Editing a minibinder against a HIRAN domain-containing protein

The target is a HIRAN domain-containing protein from Azonexaceae.

Target sequence: MPELAFFILRCALAGSQYHALAEVGAEMAAGDRLELQREATNRHDPEAVAVLWRGQRIGYLPRTLNRPLAEALDEGIALHARITSLHLAATPWQRLELTVYAAL

Starting binder sequence: DDNTEEGKKEVKKLLKEFKKLAKELKKLSGKVKRIVRLGEKSIKAASGRSYRFQADMLRGRKALGRKMKKALQ

Backbone model:
């Protein structure tokens, strides 16, 4: 069943001020699917998980939450996210809230 | 507010409920067991977050976990 998913967490997108969110945000909407991409080569955070919208990096999962998700991606667990809320005019930490799911 | 004694009690209650649900879900398949274990690790990683944040995680899992259990039984 493609719609079976296990809720993992809901969190704010981190680092959005340094990535594509300002450029593509007007095309985005709550409910949009987000991809999670493991960045094992990230020198600042070896457990980094990038968040992509239509292939464009818009930010990262918060560093303090990312280790179990990074491990899950490395093990081949199917993870995805969706936009829960979007407030582009807000401060960077408040611009985008997402929910992470593990799919069967 | 978010870090009150009421919030702490709510998280403890929700965690107890999650542990029961997790035990049942783990019996459904190896793939579900790995996903449930991810959920367990994720709440541990969130232990430094507010009680409101932790409760939100656990409530979301309760709703979707029950749907998963019904669909896979």
């Amino acid at each position: 069943m493609p719609e079976l998913a296990f809720f993992i967490l809901r969190c704010a997108l981190a680092g959005s001020q340094y990535h594509a969110l300002a450029e593509v945000g007007a095309e985005m909407a709550a409910g949009d699917r987000l991809e999670l991409q493991r960045e094992a080569t990230n020198r600042h955070d070896p457990e980094a998980v990038a968040v992509l919208w239509r292939g464009q990096r818009i930010g990262y999962l918060p560093r303090t939450l990312n280790r179990p998700l990074a491990e899950a991606l490395d093990e081949g667990i199917a993870l995805h996210a969706r936009i829960t809320s979007l407030h582009l005019a807000a401060t960077p930490w408040q611009r985008l809230e997402l929910t992470v799911y593990a799919a069967l | 507010d978010d870090n009150t004694e009421e919030g702490k009690k709510e998280v403890k209650k929700l965690l107890k409920e999650f542990k029961k649900l997790a035990k049942e879900l783990k019996k459904l398949s190896g793939k579900v067991k790995r996903i449930v274990r991810l959920g367990e690790k994720s709440i541990k990683a969130a232990s430094g977050r507010s009680y409101r944040f932790q409760a939100d995680m656990l409530r979301g899992r309760k709703a979707l976990g029950r749907k998963m259990k019904k669909a896979l039984q």

All structures and binding outcomes here are computed, and none are measured.

The first variant carries K67Q, in helix 3 of the binder, and performs about like the starting design in silico. Neither lysine nor glutamine keeps a lasting contact with the target, so the positive charge here seems to contribute little. The starting design remains the running best.

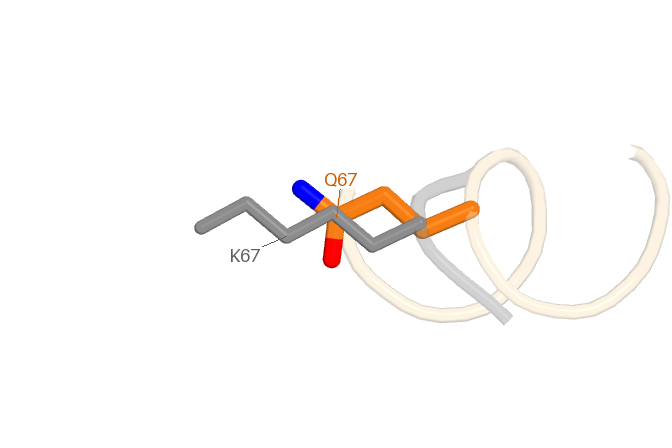
Binder edit K67Q, with the old side chain in gray and the new one in orange; target residues, blue in close-ups, are too distant to appear here. The close-ups each come from a single predicted structure, whose polar contacts are dashed; the text goes by what most predictions agree on, which may be fewer bonds.

S42M, in helix 2, makes the design more likely to bind, by the model. The small, polar serine only grazes target I8, P68 and L69. Methionine settles against these residues and also reaches target L9 and L65, while binder F53 trades its contact with target L65 for one with L9. A long, flexible, nonpolar side chain probably fills hydrophobic space that serine leaves open. S42M is carried forward in the running best.

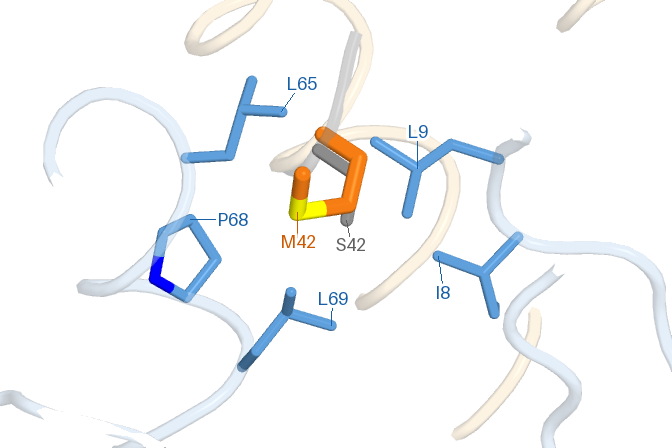
Binder edit S42M with target I8, L9, L65, P68 and L69.

One turn earlier in helix 2, L38F underperforms the running best by a wide margin in silico. Leucine sits among target I8, P68, L69 and A72. With phenylalanine, the model cannot place the binder reliably, so there are no new contacts to interpret. A plausible reading is that the rigid ring is too bulky for a space that leucine already fills. Leucine stays.

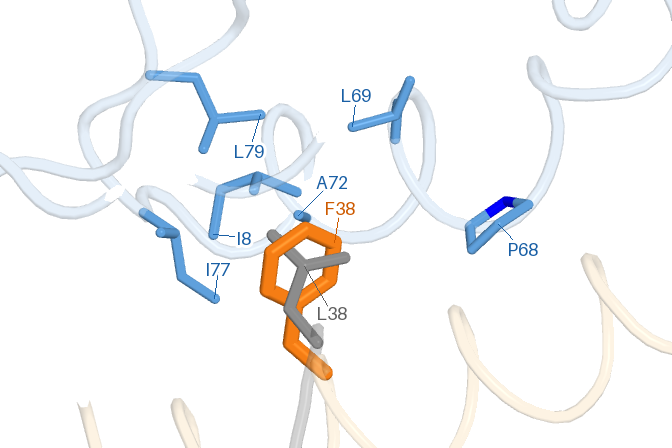
Binder edit L38F with target I8, P68, L69, A72, I77 and L79.

The variant with G60L, in helix 3, is far less likely to bind, by the model. Glycine lies just within reach of target F7, and the leucine variant yields no dependable arrangement of the complex. Having no side chain may be what lets the helix lie close to the target strand, in which case there is little room to fill. The edit is dropped.

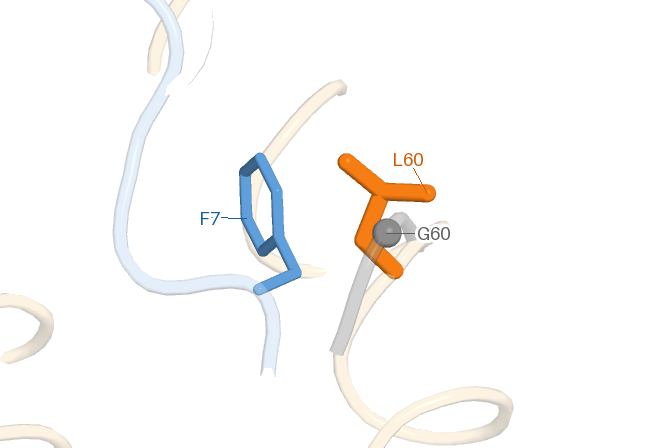
Binder edit G60L with target F7.

Near the end of helix 3, A71I leaves the modelled likelihood of binding about where it was. Alanine already rests against target L4, and isoleucine meets the same residue without finding another partner. The extra hydrophobic bulk appears to be tolerated but unneeded, and the running best keeps alanine.

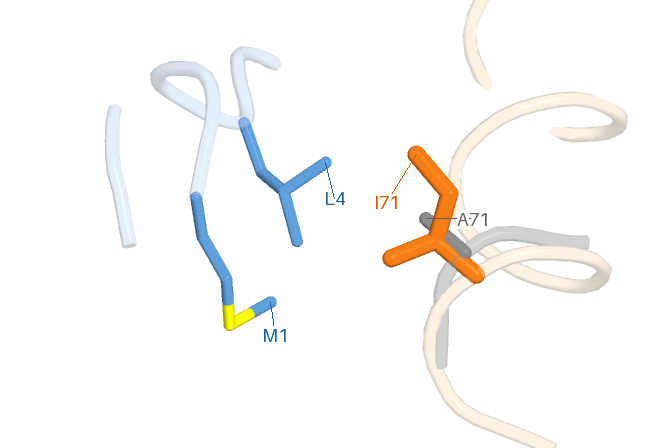
Binder edit A71I with target M1 and L4.

F53L, toward the start of helix 3, underperforms heavily in silico. Phenylalanine lies against target L9 and C11, whereas leucine only skims target L9, R10 and L65. Other contacts go as well: binder M42 loses target I8, binder A45 loses target P68, and binder R49 loses its hydrogen bond to target T64. Both side chains are hydrophobic, so it is probably the ring's reach and broad face that seat this end of the binder. Phenylalanine is retained.

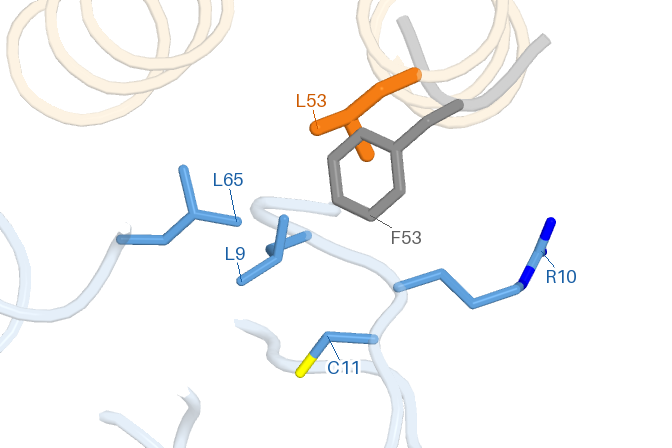
Binder edit F53L with target L9, R10, C11 and L65.

With L64I, in the middle of helix 3, the design is about as likely to bind as the running best, by the model. Leucine contacts target F7 and Y101. Isoleucine contacts target F6 and F7, and binder L72 loses touch with target L104. Changing the branching seems to exchange one set of nonpolar contacts for another of similar worth. The edit is not kept.

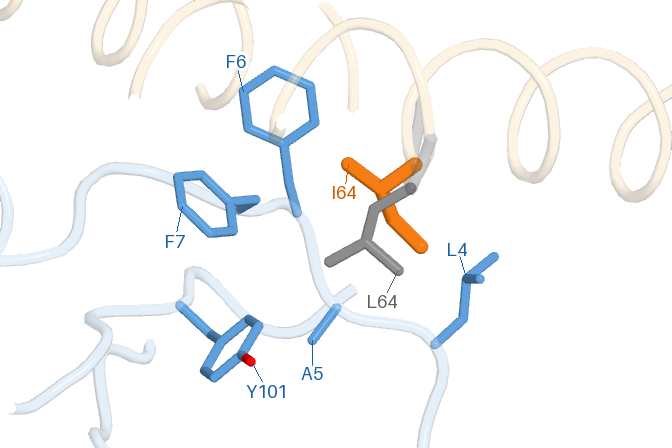
Binder edit L64I with target L4, A5, F6, F7 and Y101.

Back in helix 2, M42A underperforms the running best in silico. Methionine spans target I8, L9, L65, P68 and L69, while alanine makes only glancing contact with I8, L9 and P68. Binder F53 also shifts from target L9 to R10. Since serine and alanine both fall short of methionine, the benefit likely comes from filling the space, beyond simply removing a hydroxyl. Methionine stays.

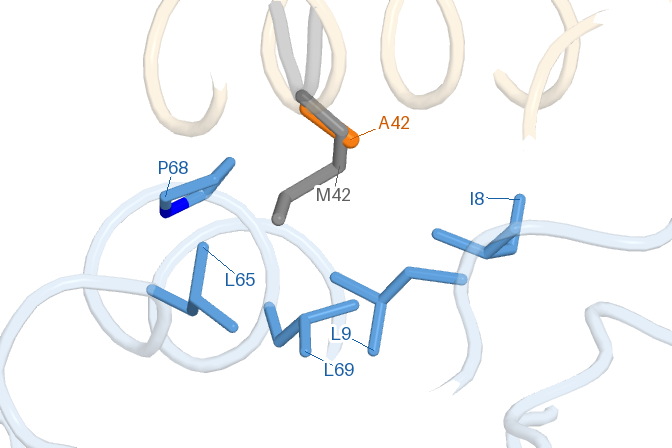
Binder edit M42A with target I8, L9, L65, P68 and L69.

M68K, in helix 3, leaves the design much less likely to bind, by the model. Methionine nestles against target A5, F6 and L104, but lysine holds no consistent contact, and the binder moves on the target. In the new placement binder L28 meets target L104 and binder R34 meets target I77. Meanwhile binder M42, A45 and R49 lose their respective contacts with target I8, P68 and T64. The cost of burying a charge on this nonpolar patch may drive the move. The running best is unchanged.

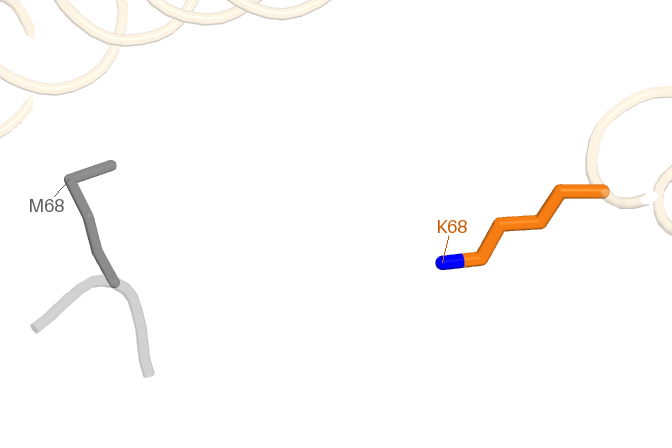
Binder edit M68K, with the old binder laid onto the new pose and no target residue near enough to draw.

The next variant, K67W in helix 3, comes out level with the running best in silico. Lysine has no regular partner, whereas tryptophan reaches target P2 and L4, and binder L64 picks up target F6. These added contacts bring no evident benefit, perhaps because they lie mostly at the rim of the interface, by the target's N-terminus. Lysine is kept.

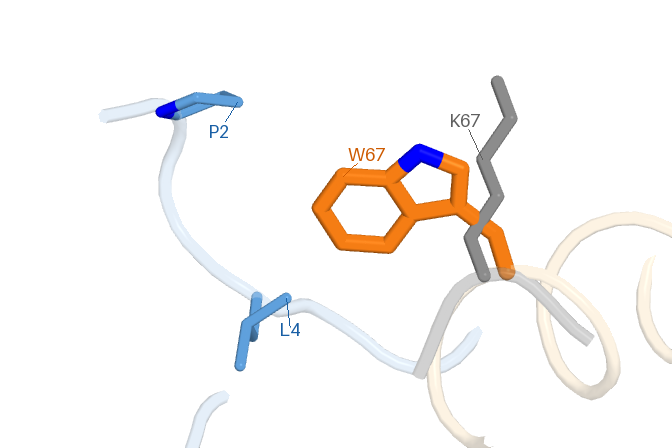
Binder edit K67W with target P2 and L4.

L64D, also in helix 3, outperforms the running best in silico. Leucine offers only nonpolar contact with target F7 and Y101. Aspartate lies against target A5 and F6 and forms a hydrogen bond to the backbone of F7. A strand can expose backbone groups even where its side chains are hydrophobic, and a short acceptor probably satisfies one that leucine cannot. The running best now carries S42M and L64D.

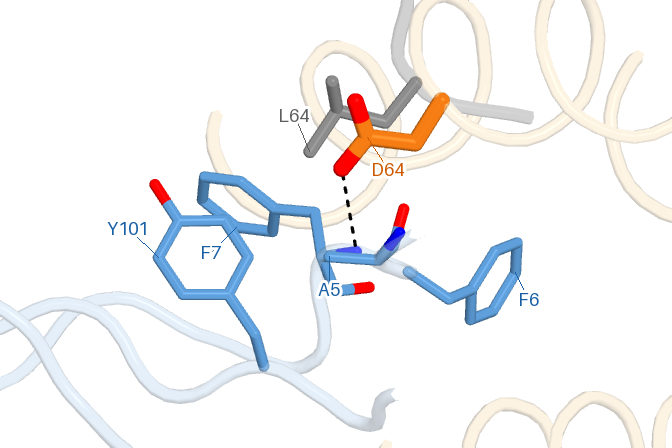
Binder edit L64D with target A5, F6, F7 and Y101.

By the model, R34F in helix 2 makes binding far less likely. In this comparison arginine and phenylalanine each only brush target I77, and the visible loss is elsewhere, between binder L72 and target L4. The contacts do not explain so large a drop. Arginine stays in the running best.

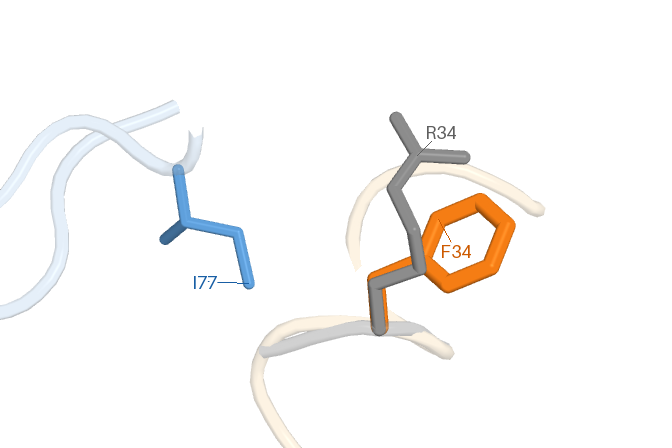
Binder edit R34F with target I77.

R61F, in helix 3, roughly ties with the running best in silico. Arginine lies along target F6 and F7 and hydrogen bonds to the backbone of F7 and I8. Phenylalanine gives up those bonds but covers target F6, F7 and I8. Elsewhere, binder R34 gains a hydrogen bond to the backbone of target E75, while binder F53 and M57 lose target C11 and L9, respectively. The gains and losses may simply cancel, and the edit is not adopted.

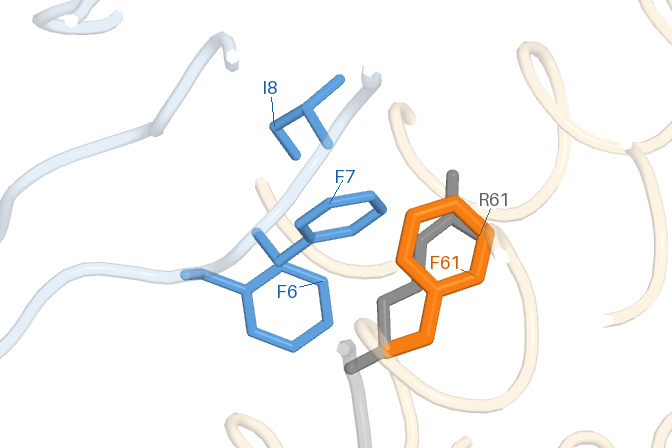
Binder edit R61F with target F6, F7 and I8.

At the same position, R61Q gives a variant that is more likely to bind, by the model. Glutamine contacts target F6, F7 and I8, as phenylalanine does, and keeps arginine's hydrogen bond to the I8 backbone, though not the one to F7. Binder F18 gains contact with target F6, and binder V32 loses target L104. Glutamine may do better because it both fits against target I8 and bonds to its backbone, while arginine and phenylalanine each do only one of these. R61Q joins S42M and L64D in the running best.

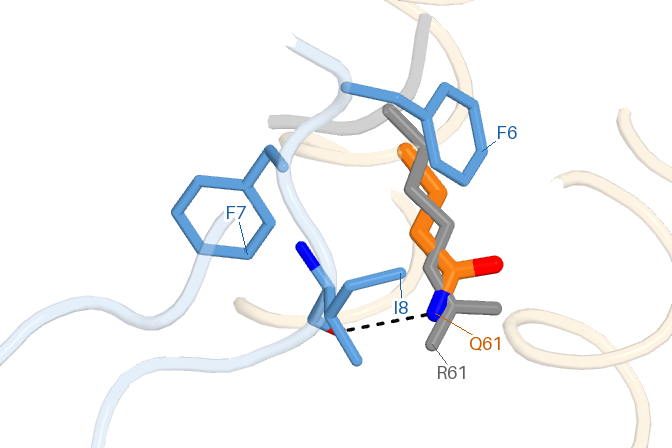
Binder edit R61Q with target F6, F7 and I8.

G7D, in helix 1, makes no appreciable difference in silico. Neither glycine nor aspartate engages the target in a sustained way, which probably accounts for the tolerance. Binder F53 loses its contact with target C11 at no apparent cost. The running best keeps glycine.

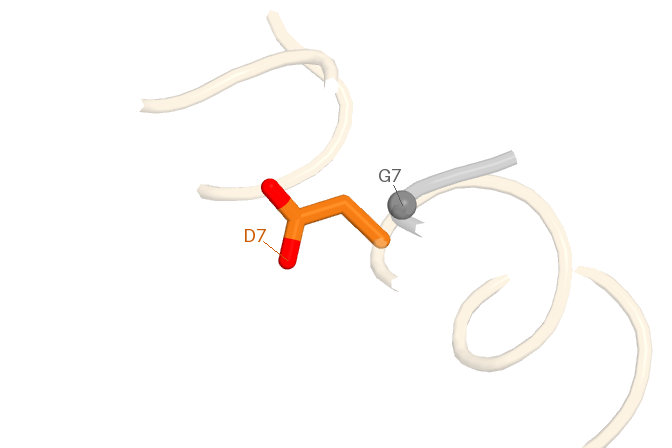
Binder edit G7D, with no target residue close enough to show.

The variant with D64N, in helix 3, is about as likely to bind as the running best, by the model. Like aspartate, asparagine contacts target F6 and F7 and hydrogen bonds to the F7 backbone. Around it, binder K67 gains target F6 and a bond to the backbone of target A5, and binder F53 gains target L65. Binder F18 and Q61 lose target F6, and binder K31 loses target L104. The tie suggests that the backbone bond matters more than the negative charge. Aspartate is retained.

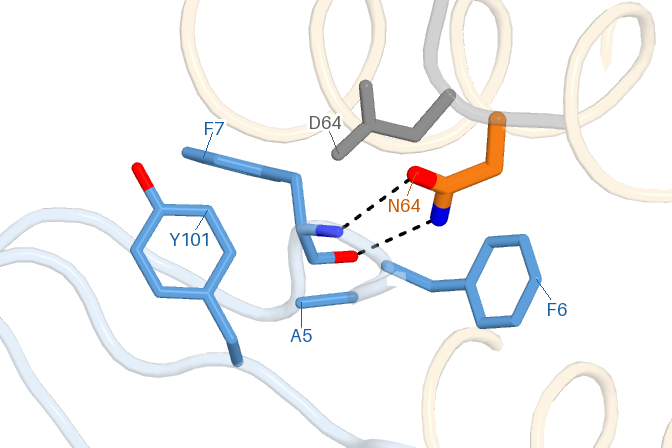
Binder edit D64N with target A5, F6, F7 and Y101.

At the tip of helix 3, L72R underperforms severely in silico. Leucine rests on target L4, while arginine finds no stable partner and the binder shifts. Binder L28 and V32 now meet target L104, and binder F53 meets target L65. However, binder F18 leaves target F6, and binder R49 loses both target L65 and its hydrogen bond to target T64. As with M68K, a charge in place of a nonpolar contact seems to unsettle even distant parts of the interface. The edit is dropped.

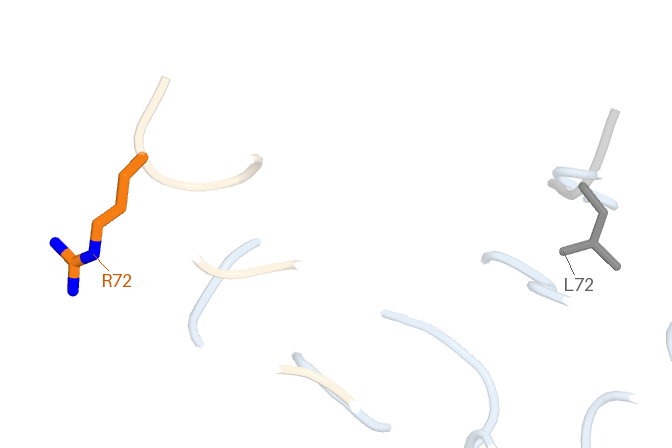
Binder edit L72R, with the old binder laid onto the new pose and no target residue within drawing distance.

D64Q, in helix 3, makes the design less likely to bind, by the model. Glutamine still contacts target F6 and F7 and adds A5, but its hydrogen bond goes to the backbone of target A5 instead of F7. Binder F53 also loses target C11. Because neutral asparagine is tolerated, the likely problem is the extra methylene, which carries the polar group away from the F7 backbone. Aspartate stays.

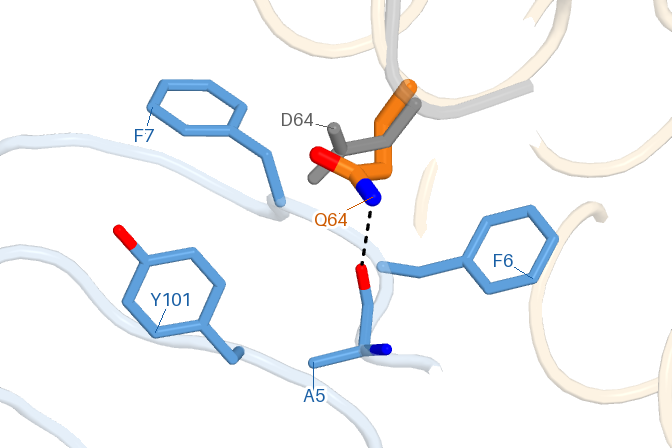
Binder edit D64Q with target A5, F6, F7 and Y101.

A71W, near the end of helix 3, performs on a par with the running best in silico. Tryptophan keeps alanine's contact with target L4 and extends to target M1 and P2. As with K67W, covering more of the target's N-terminus seems to add little, possibly because chain ends tend to be mobile. The edit is not carried forward.

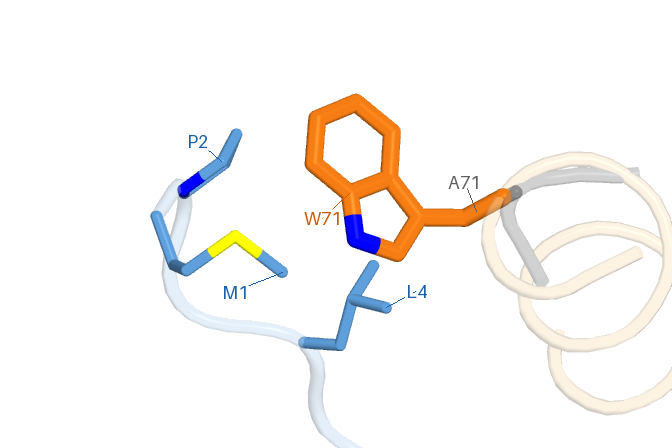
Binder edit A71W with target M1, P2 and L4.

The best design overall carries S42M, R61Q and L64D. By the model, it is far more likely to bind than the starting design, and its interface is predicted with confidence.

Final binder sequence: DDNTEEGKKEVKKLLKEFKKLAKELKKLSGKVKRIVRLGEKMIKAASGRSYRFQADMLRGQKADGRKMKKALQ

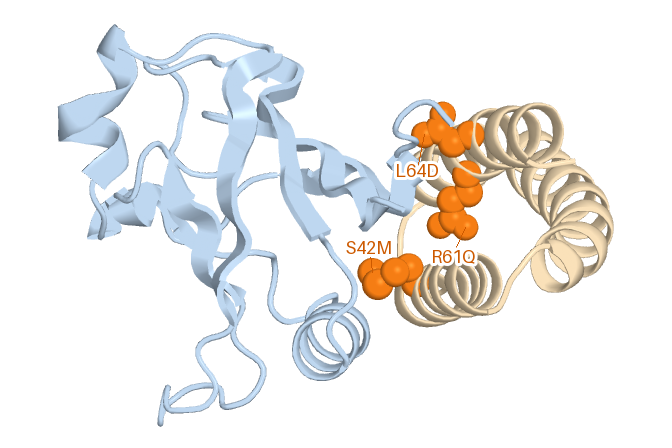
The whole final complex, with the target in pale blue, the binder in pale orange and the side chains from S42M, R61Q and L64D as orange spheres.

For this target, the predictions favor a binder that fills the hydrophobic surface around target I8, L9, L65, P68 and L69 with side chains of well-matched size. In binder helix 2, that means a long nonpolar methionine at 42 over serine or alanine, and leucine at 38 over a ring. In helix 3, it means keeping aromatic F53 and leaving position 60 as glycine beside target F7.

Along the target strand from F6 to I8, the predictions favor polar side chains that fit closely and hydrogen bond to the backbone. Glutamine at binder 61 serves target I8, and a short aspartate or asparagine at binder 64 serves target F7, where glutamine appears too long. Binder M68 and L72 are best kept nonpolar, facing target F6, L104 and L4. Binder R34, which bonds to the backbone of target E75 in the final complex, is strongly preferred to phenylalanine, though the reason is unclear. The modelled interface also includes binder I35 against target F6, A102 and L104, a hydrogen bond from binder R49 to target T64, and salt bridges from binder K41 and D56 to target E71 and R10, but no variant edits these positions.

The predictions count against extra bulk at binder 38 or 60, smaller side chains at 42 or 53, and positive charge at 68 or 72. They are indifferent to the edits tried at binder 7, 67 and 71, even those that add contact with the target's N-terminus.